# An antibody Fv against a Burkholderiales 2Fe-2S ferredoxin

The surface this Fv covered on its target, a 2Fe-2S ferredoxin from Burkholderiales, comprised an alanine-rich helical stretch, the neighboring loops and the C-terminal tail. All structures and binding effects described here were inferred by computation, not observed.

Target sequence: MLSRTITLHFVSADGRASTISGKIGKSLMQAAVAGGISEVVAECGGKLTCATCHVYVREPFASDAAKLSPPGAEELAMLAFTAMPRQANSRLSCQIQLTPALDGLTLELPLSQY

Starting Fv: VH: QVQLVQSGAEVKKPGSSVKVSCKASGYILSDYQTHWVRQAPGQGLEWMGVIVLEYGYTDYNQRFKGRVTITADESTSTAYMELSSLRSEDTAVYYCARLSEGPSAFDYWGQGTLVTVSS VL: DIVMTQTPLSLSVTPGQPASISCRSSRSLGDKNGNRGLHWYLQKPGQSPQLLIYKVSNRYIGVPDRFSGSGSGTDFTLKISRVEAEDVGVYYCSQALGLPITFGQGTKLEIK

This is the structural model for those sequences.
């Protein structure tokens, strides 16, 4: 049987790296919270009514639409409210569902979500 | 240079609809979110909804869900807010406001449009 | 929805004296490091609201330095070091963590 988990890499604003496992079918936000990534606050619990689960996606995933679905209009509108500057590679982690194609996904954490 | 100019005051009967316009100048309308905020006489500010033309997105305060429609026409640089099934409680000044992305704040406001609902 | 509560609701100040307005949120808007979506607006008599302070402590362009903002978590303060006649109006705090955007009830500032 193929693994039902994938490997996720998080890089803090100070450069500290963390590696966790994420369950396929869960959101990136859920995996980050379960894996103890405290920089993912998720104030609204993933309801897309806030922007406190903000991450920056690293290449090659950031520009690979075959592996990482691009953000929808609602997510793009909510990214205007992030505490740290929105970049071209900004995502709300609650909107990223984990799939086998995302194995090795690397996220940079903003300095603050508030 | 940046300016939001709204349509004039209106007097409406209960059960009718009103559509307020907000013409933007000095910037490209689709580069910013346009929000609508109202203020009942002697009362505070109440957020009604938003249009984000760049992404084809609208969202509304649940209080007004089903009665508010926000649209825009980029070719005329004009946003619109329509409120249907008017009640006397809808008597208010209606503002459009531009959201500045970095600050996430309303940096420019229209002059306001008084809508009076009376029988 | 995040409820914003202002105190006092009305304030009468002698010209040249300081004024202080509190804003409390029903949910944390972040720690002291954050560039939070907590903003202050002034609505002068007969006018539209105008932005004074954005993200807790940043003065908007053209706002006099007698205005300052501070706070974190759930407690925020707008201070006017020396009130002038042109400062008359209603002050609103607002949060914009996301949608819906919500406002405090307003604080009416008058000159004695």
């Amino acid at each position: 049987m193929l693994s039902r988990t994938i490997t996720l890499h998080f890089v803090s604003a100070d450069g500290r790296a963390s590696t966790i496992s994420g369950k396929i079918g869960k959101s990136l936000m859920q995996a980050a919270v379960a894996g103890g990534i405290s920089e993912v606050v998720a104030e609204c619990g993933g309801k897309l009514t806030c922007a406190t689960c903000h991450v920056y996606v690293r290449e090659p995933f950031a520009s690979d639409a075959a592996k990482l679905s691009p953000p929808g209009a609602e997510e793009l509108a909510m990214l205007a409210f992030t505490a740290m500057p929105r970049q071209a590679n900004s995502r709300l982690s609650c909107q990223i569902q984990l799939t086998p194609a995302l194995d090795g996904l690397t996220l940079e954490l903003p300095l603050s979500q508030y | 240079q940046v300016q939001l100019v709204q349509s004039g005051a209106e007097v409406k009967k209960p059960g009718s609809s009103v559509k307020v316009s907000c013409k933007a100048s000095g910037y490209i309308l689709s580069d910013y979110q346009t929000h609508w905020v109202r203020q009942a006489p002697g009362q505070g500010l109440e957020w009604m909804g938003v249009i984000v033309l760049e992404y084809g997105y609208t969202d509304y305060n649940q209080r007004f869900k089903g009665r508010v429609t926000i649209t825009a026409d980029e070719s005329t640089s004009t946003a619109y807010m329509e409120l249907s099934s008017l009640r006397s409680e809808d008597t208010a000044v209606y503002y459009c406001a531009r959201l500045s992305e970095g600050p996430s704040a309303f940096d420019y406001w229209g002059q306001g449009t008084l809508v009076t609902v009376s029988s | 929805d995040i409820v914003m509560t202002q105190t006092p609701l009305s304030l009468s100040v002698t010209p040249g004296q300081p004024a202080s307005i509190s804003c409390r949120s029903s949910r944390s808007l972040g720690d002291k490091n954050g560039n939070r979506g907590l903003h202050w607006y002034l609505q002068k008599p007969g006018q539209s609201p105008q932005l004074l302070i954005y993200k807790v402590s940043n003065r908007y362009i053209g706002v006099p330095d007698r205005f300052s903002g501070s706070g974190s978590g759930t407690d925020f303060t707008l201070k006017i070091s020396r009130v002038e006649a042109e400062d008359v109006g209603v002050y609103y705090c607002s949060q914009a963590l996301g949608l819906p955007i919500t406002f405090g009830q307003g604080t009416k500032l008058e000159i004695k």

Binder residues are marked HC (heavy chain) or LC (light chain) and numbered sequentially along each; unmarked residues are the target's. Initially, CDR-H2 lay against A73, E74, L76 and A77, both CDR3 loops met F81, and CDR-L1 reached E43 and Y114. Each candidate was built on the incumbent, the best design so far, and compared with it.

## HC L99P + LC G30L + LC L97R

Binding was modelled for these swaps, which hurt it badly. No reliable pose emerged, and the starting design stayed. HC L99 had packed against F81, a contact proline might not reproduce. LC G30 had only grazed Y114, and LC L97 had grazed C50, A51 and F81, so larger replacements may have lacked room.

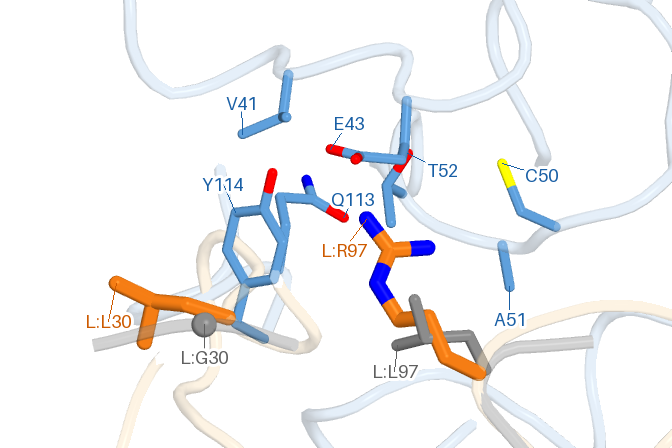
LC L97R and LC G30L, overlaid on the earlier pose near E43, A51 and Y114, with old side chains gray, new ones orange and target residues blue. In every panel, a dashed line is a polar contact in that particular model; the text counts only contacts that most of the models share.

## LC N35Y + LC G98Q + LC I101L

What this set produced was weaker predicted binding, and it was dropped. LC N35 had made a backbone hydrogen bond with Y114, LC G98 had sat beside T49, C50, M78 and F81, and LC I101 had packed on F81. Glutamine may have crowded the glycine's site, but the complex was too uncertain to tell.

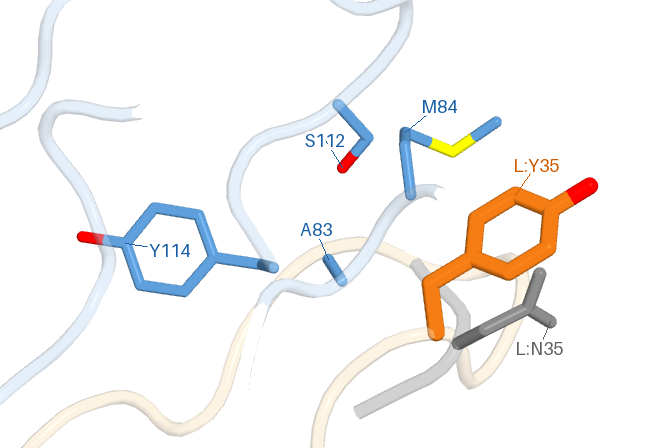
LC N35Y, overlaid on the earlier pose near A83, S112 and Y114.

## HC Y55W + HC L99F + LC R27F

In the model, these swaps rendered the Fv far less sticky toward the target. It found no convincing placement, and the incumbent stood. Larger rings replaced HC Y55 against A73 and L76 and HC L99 against F81, while LC F27 could not keep the arginine's salt bridge to E43.

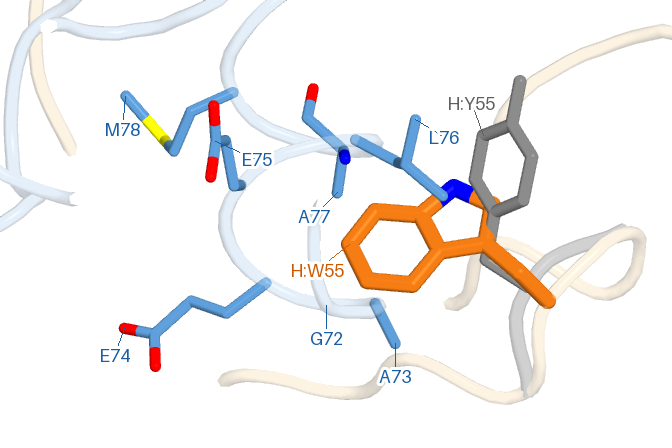
HC Y55W, overlaid on the earlier pose near A73, L76 and A77.

## HC S104T + LC S28P + LC L29R

With these swaps in place, the Fv was predicted to bind more tightly, and this candidate became the incumbent. In CDR-H3, HC T104 traded serine's hydrogen bond to the A80 backbone for packing on F81, plausibly through its extra methyl. In CDR-L1, two marginal positions engaged: LC P28 packed on Y114, and LC R29 formed a salt bridge with E43. HC Q33 also exchanged its bond to the A77 backbone for F81 packing. No swap could be credited alone.

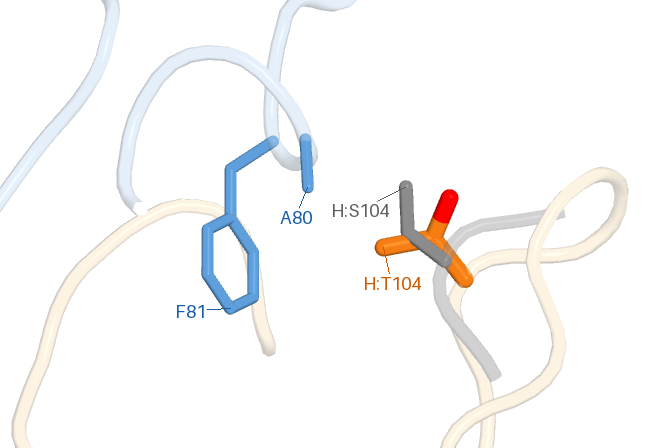
HC S104T beside A80 and F81.

## HC Y55F + LC N33T + LC G34H

Binding was computed for this trio, which weakened it sharply. The pose was unresolved and the swaps were discarded. HC Y55 had covered A73, L76 and A77, LC N33 had packed on L111, and LC G34 had brushed S112 and Y114. Losing a hydroxyl or a flexible glycine could have mattered.

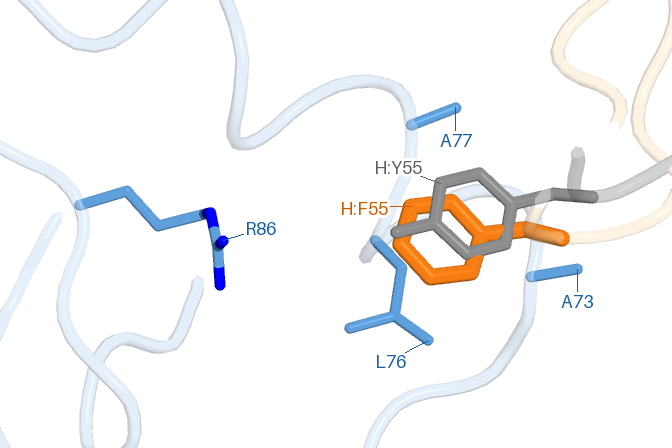
HC Y55F with A73, L76, A77 and R86.

## HC Y57F + LC L99Y + LC P100K

What these swaps yielded was tighter predicted binding, and all were carried forward. LC L99 had packed on T49 and M78 and made a backbone bond with T49. LC Y99 instead lay along E74, A77, M78 and F81 and hydrogen-bonded to E74, suiting a greasy helix with an acidic edge. HC F57 added A73 to its E74 and A77 contacts, while LC K100, like the proline, made no lasting contact.

Elsewhere, HC Q33 returned from F81 to the A77 backbone and LC R27 bonded to the E43 backbone. LC P28 loosened from Y114, however, and HC D59 came near the like-charged E74.

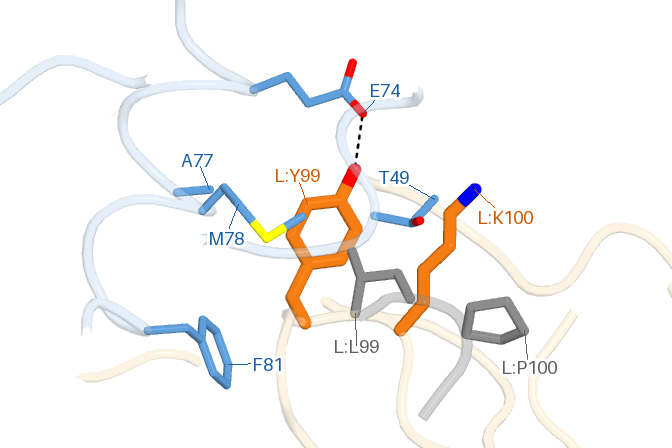
LC L99Y and LC P100K near T49, E74, M78 and F81, with the old binder overlaid on the new pose.

## HC Y55F + LC L97V + LC G98A

These small changes made the modelled Fv much less sticky, with no trustworthy pose, and were not kept. HC Y55 by now hydrogen-bonded to R86, which a phenylalanine side chain cannot do. LC L97 packed on Y114 and made a backbone bond with A51. Valine's shorter reach, or a methyl added at neighboring LC G98, may have disturbed that fit.

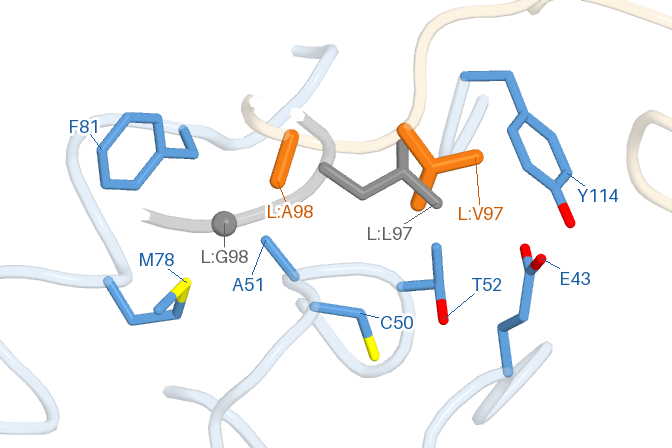
LC L97V and LC G98A near A51, F81 and Y114.

## HC T104I + LC G30K + LC D31Y

Once given these swaps, the Fv was expected to bind more loosely, so the incumbent remained. HC I104 still packed on F81, but CDR-L1 rearranged. LC K30 found no stable partner, and LC Y31 lay on E43 whereas the aspartate had lain on Y114. LC R29 lost its salt bridge and LC R27 its bond to the E43 backbone, which probably outweighed new packing by LC K32 on Y114.

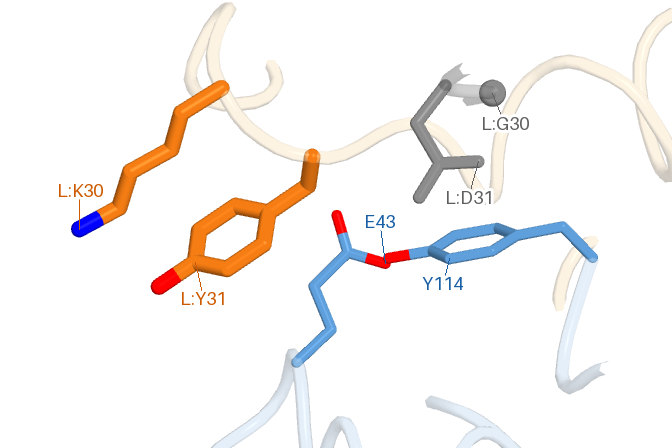
LC D31Y and LC G30K near E43 and Y114, with the old binder overlaid on the new pose.

## HC F57D + LC G30Y + LC L97V

Modelling showed these swaps hurting binding severely. They were rejected, with no credible complex to inspect. Aspartate removed the HC F57 ring from A73, E74 and A77 and would have put negative charge beside E74. Added bulk at LC G30 and shortening of LC L97, both near Y114, were also suspects.

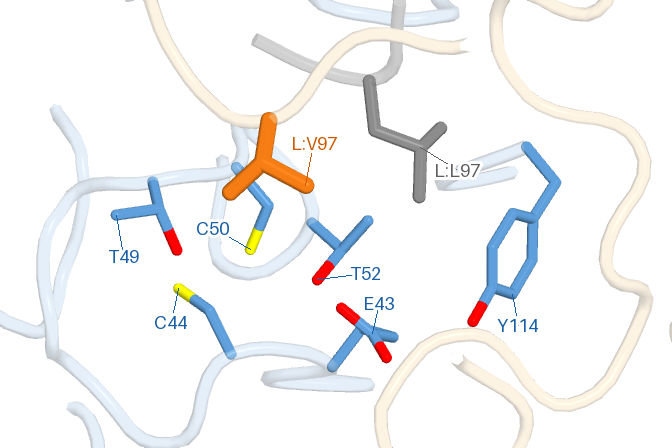
LC L97V, overlaid on the earlier pose near C50, T52 and Y114.

## HC F57S + LC L97R + LC Y99L

The predicted result here was much weaker binding, and the incumbent held. The placement was uncertain, but the swaps stripped away both rings covering E74 and A77, along with the hydroxyl that bonded to E74. They also put a charge where LC L97 had packed on Y114.

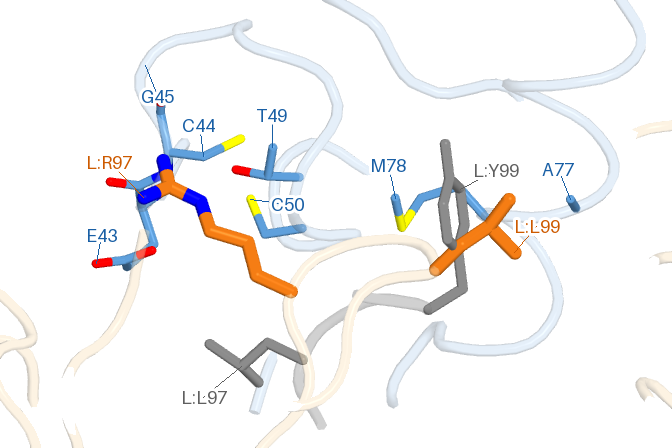
LC Y99L and LC L97R, overlaid on the earlier pose near T49, A77 and M78.

## LC R29L + LC N35R + LC Y99L

This combination left the modelled Fv less sticky and was set aside. LC L99 retained A77, M78 and F81 but lost E74. LC L29 gave up the salt bridge to E43, and LC R27 let go of E43 too. LC R35 merely skimmed Y114, as the asparagine had. Releasing both glutamates seemed the likeliest cost.

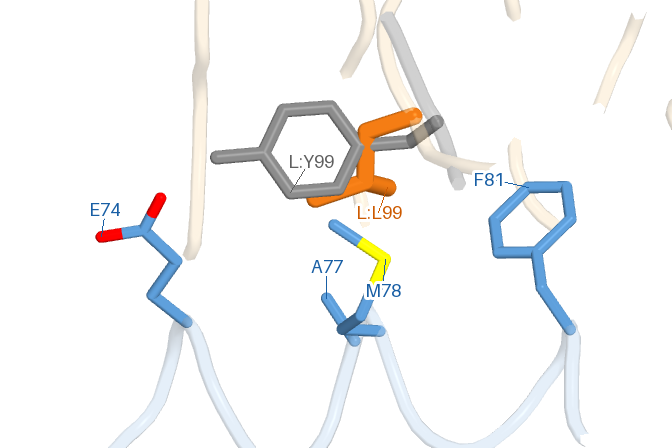
LC Y99L with E74, A77, M78 and F81.

## HC L99W + LC G30L + LC R36I

With these swaps, the Fv was predicted to bind far more loosely. No dependable pose appeared, and none was kept. LC R36 had hydrogen-bonded to the F81 and Q113 backbones while packing on T82, A83 and Y114, a span that isoleucine's short, nonpolar side chain could hardly match. Tryptophan against F81 and leucine beside Y114 may also have been too bulky.

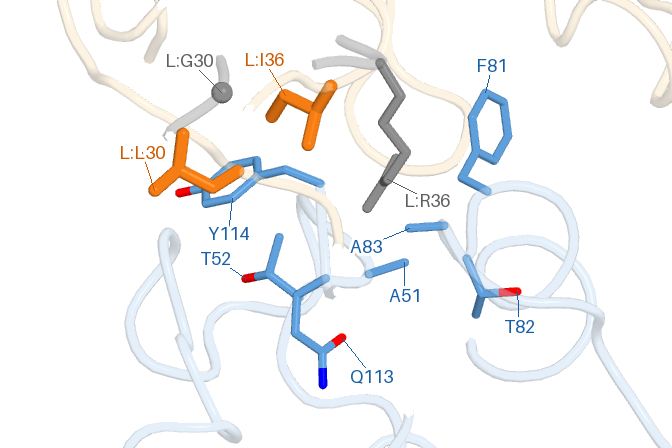
LC R36I and LC G30L, overlaid on the earlier pose near F81, Q113 and Y114.

## HC V52I + HC F57Y + LC Y99L

Binding was estimated for this set, which reduced it greatly, leaving the pose in doubt and the incumbent unchanged. Two swaps restored starting residues along the helix, again removing the hydroxyl bonded to E74. Those residues had supported a pose before, so enlarging HC V52 against A77 may have contributed.

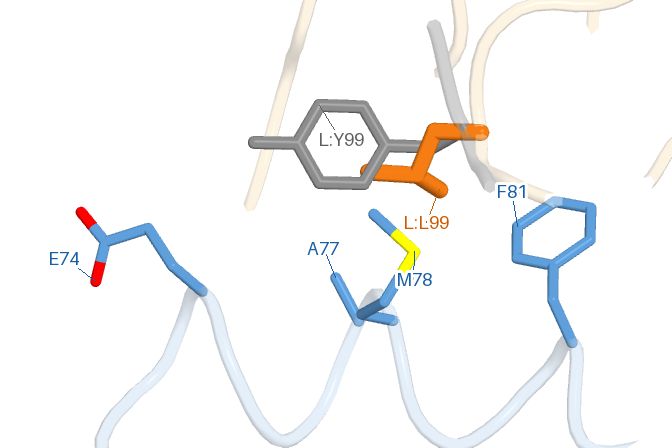
LC Y99L beside E74, A77, M78 and F81.

## HC P103I + LC D31N + LC A96S

What these swaps gave was stronger predicted binding, making this the new incumbent. LC S96 packed on F81, which the alanine had only brushed. LC N31 kept the Y114 contact while shedding a negative charge, possibly welcome near the target's acidic E43 and C-terminus. HC I103, like the proline, had no persistent contact, though nearby HC E101 gained packing on A80 and R86. HC Q33 regained F81, while LC Y99 lost A77. The contacts did not single out a cause.

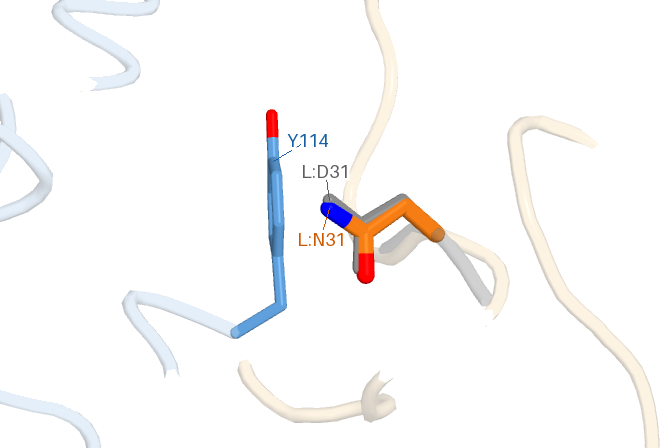
LC D31N beside Y114.

## LC R27K + LC P28R + LC L97E

In the model, these swaps rendered the Fv far less sticky, and they were discarded. Despite its positive charge, LC K27 kept none of the arginine's hold on E43, and LC R28 only grazed that glutamate. LC E97 lost the A51 backbone bond and Y114 packing, just brushing T49. LC R36 also released the Q113 backbone, suggesting a broad loosening of the light chain.

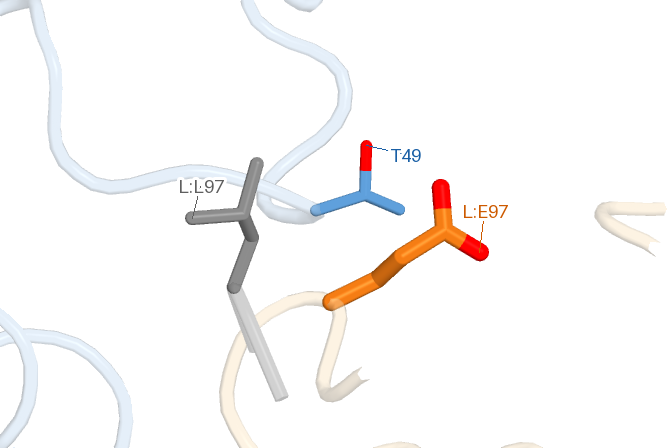
LC L97E near T49, with the old binder overlaid on the new pose.

## What the target wants from a binder

The best design carried HC Y57F + P103I + S104T and LC S28P + L29R + D31N + A96S + L99Y + P100K. It was predicted to bind far better than the start, with a confidently modelled interface.

Final Fv: VH: QVQLVQSGAEVKKPGSSVKVSCKASGYILSDYQTHWVRQAPGQGLEWMGVIVLEYGFTDYNQRFKGRVTITADESTSTAYMELSSLRSEDTAVYYCARLSEGITAFDYWGQGTLVTVSS VL: DIVMTQTPLSLSVTPGQPASISCRSSRPRGNKNGNRGLHWYLQKPGQSPQLLIYKVSNRYIGVPDRFSGSGSGTDFTLKISRVEAEDVGVYYCSQSLGYKITFGQGTKLEIK

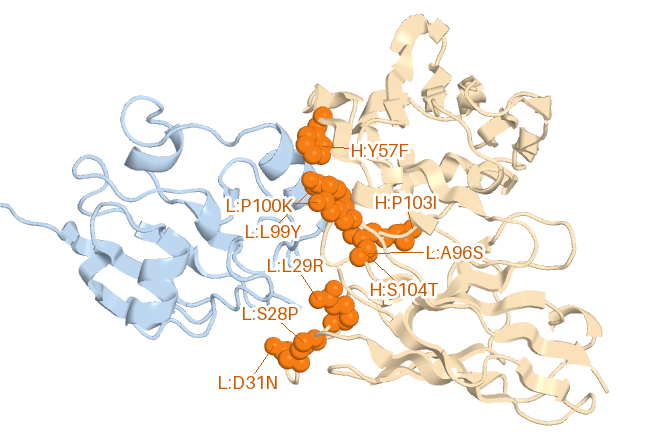
The final complex, with the target pale blue, the binder pale orange and side chains changed from the start as orange spheres.

Because swaps always came in groups, these preferences remain inferences. Along the helix, the predictions favor aromatic cover from HC Y55, HC F57 and LC Y99, with tyrosine hydroxyls reaching R86 and E74. Around F81 they favor modest side chains: HC Q33, HC L99, HC T104 and LC S96. They favor complementary charges at the rim, with LC R27 and LC R29 on E43 and HC E101 on R86. At the tail, they favor LC R36 bonding to the target's backbone, with LC L97 and LC N31 against Y114.

They disfavor large rings at HC L99, small polar residues at HC F57, and giving up the arginines or tyrosines above. Every candidate that replaced LC L97 or enlarged LC G30 or LC G98 was also predicted to bind more weakly, so those are best left alone.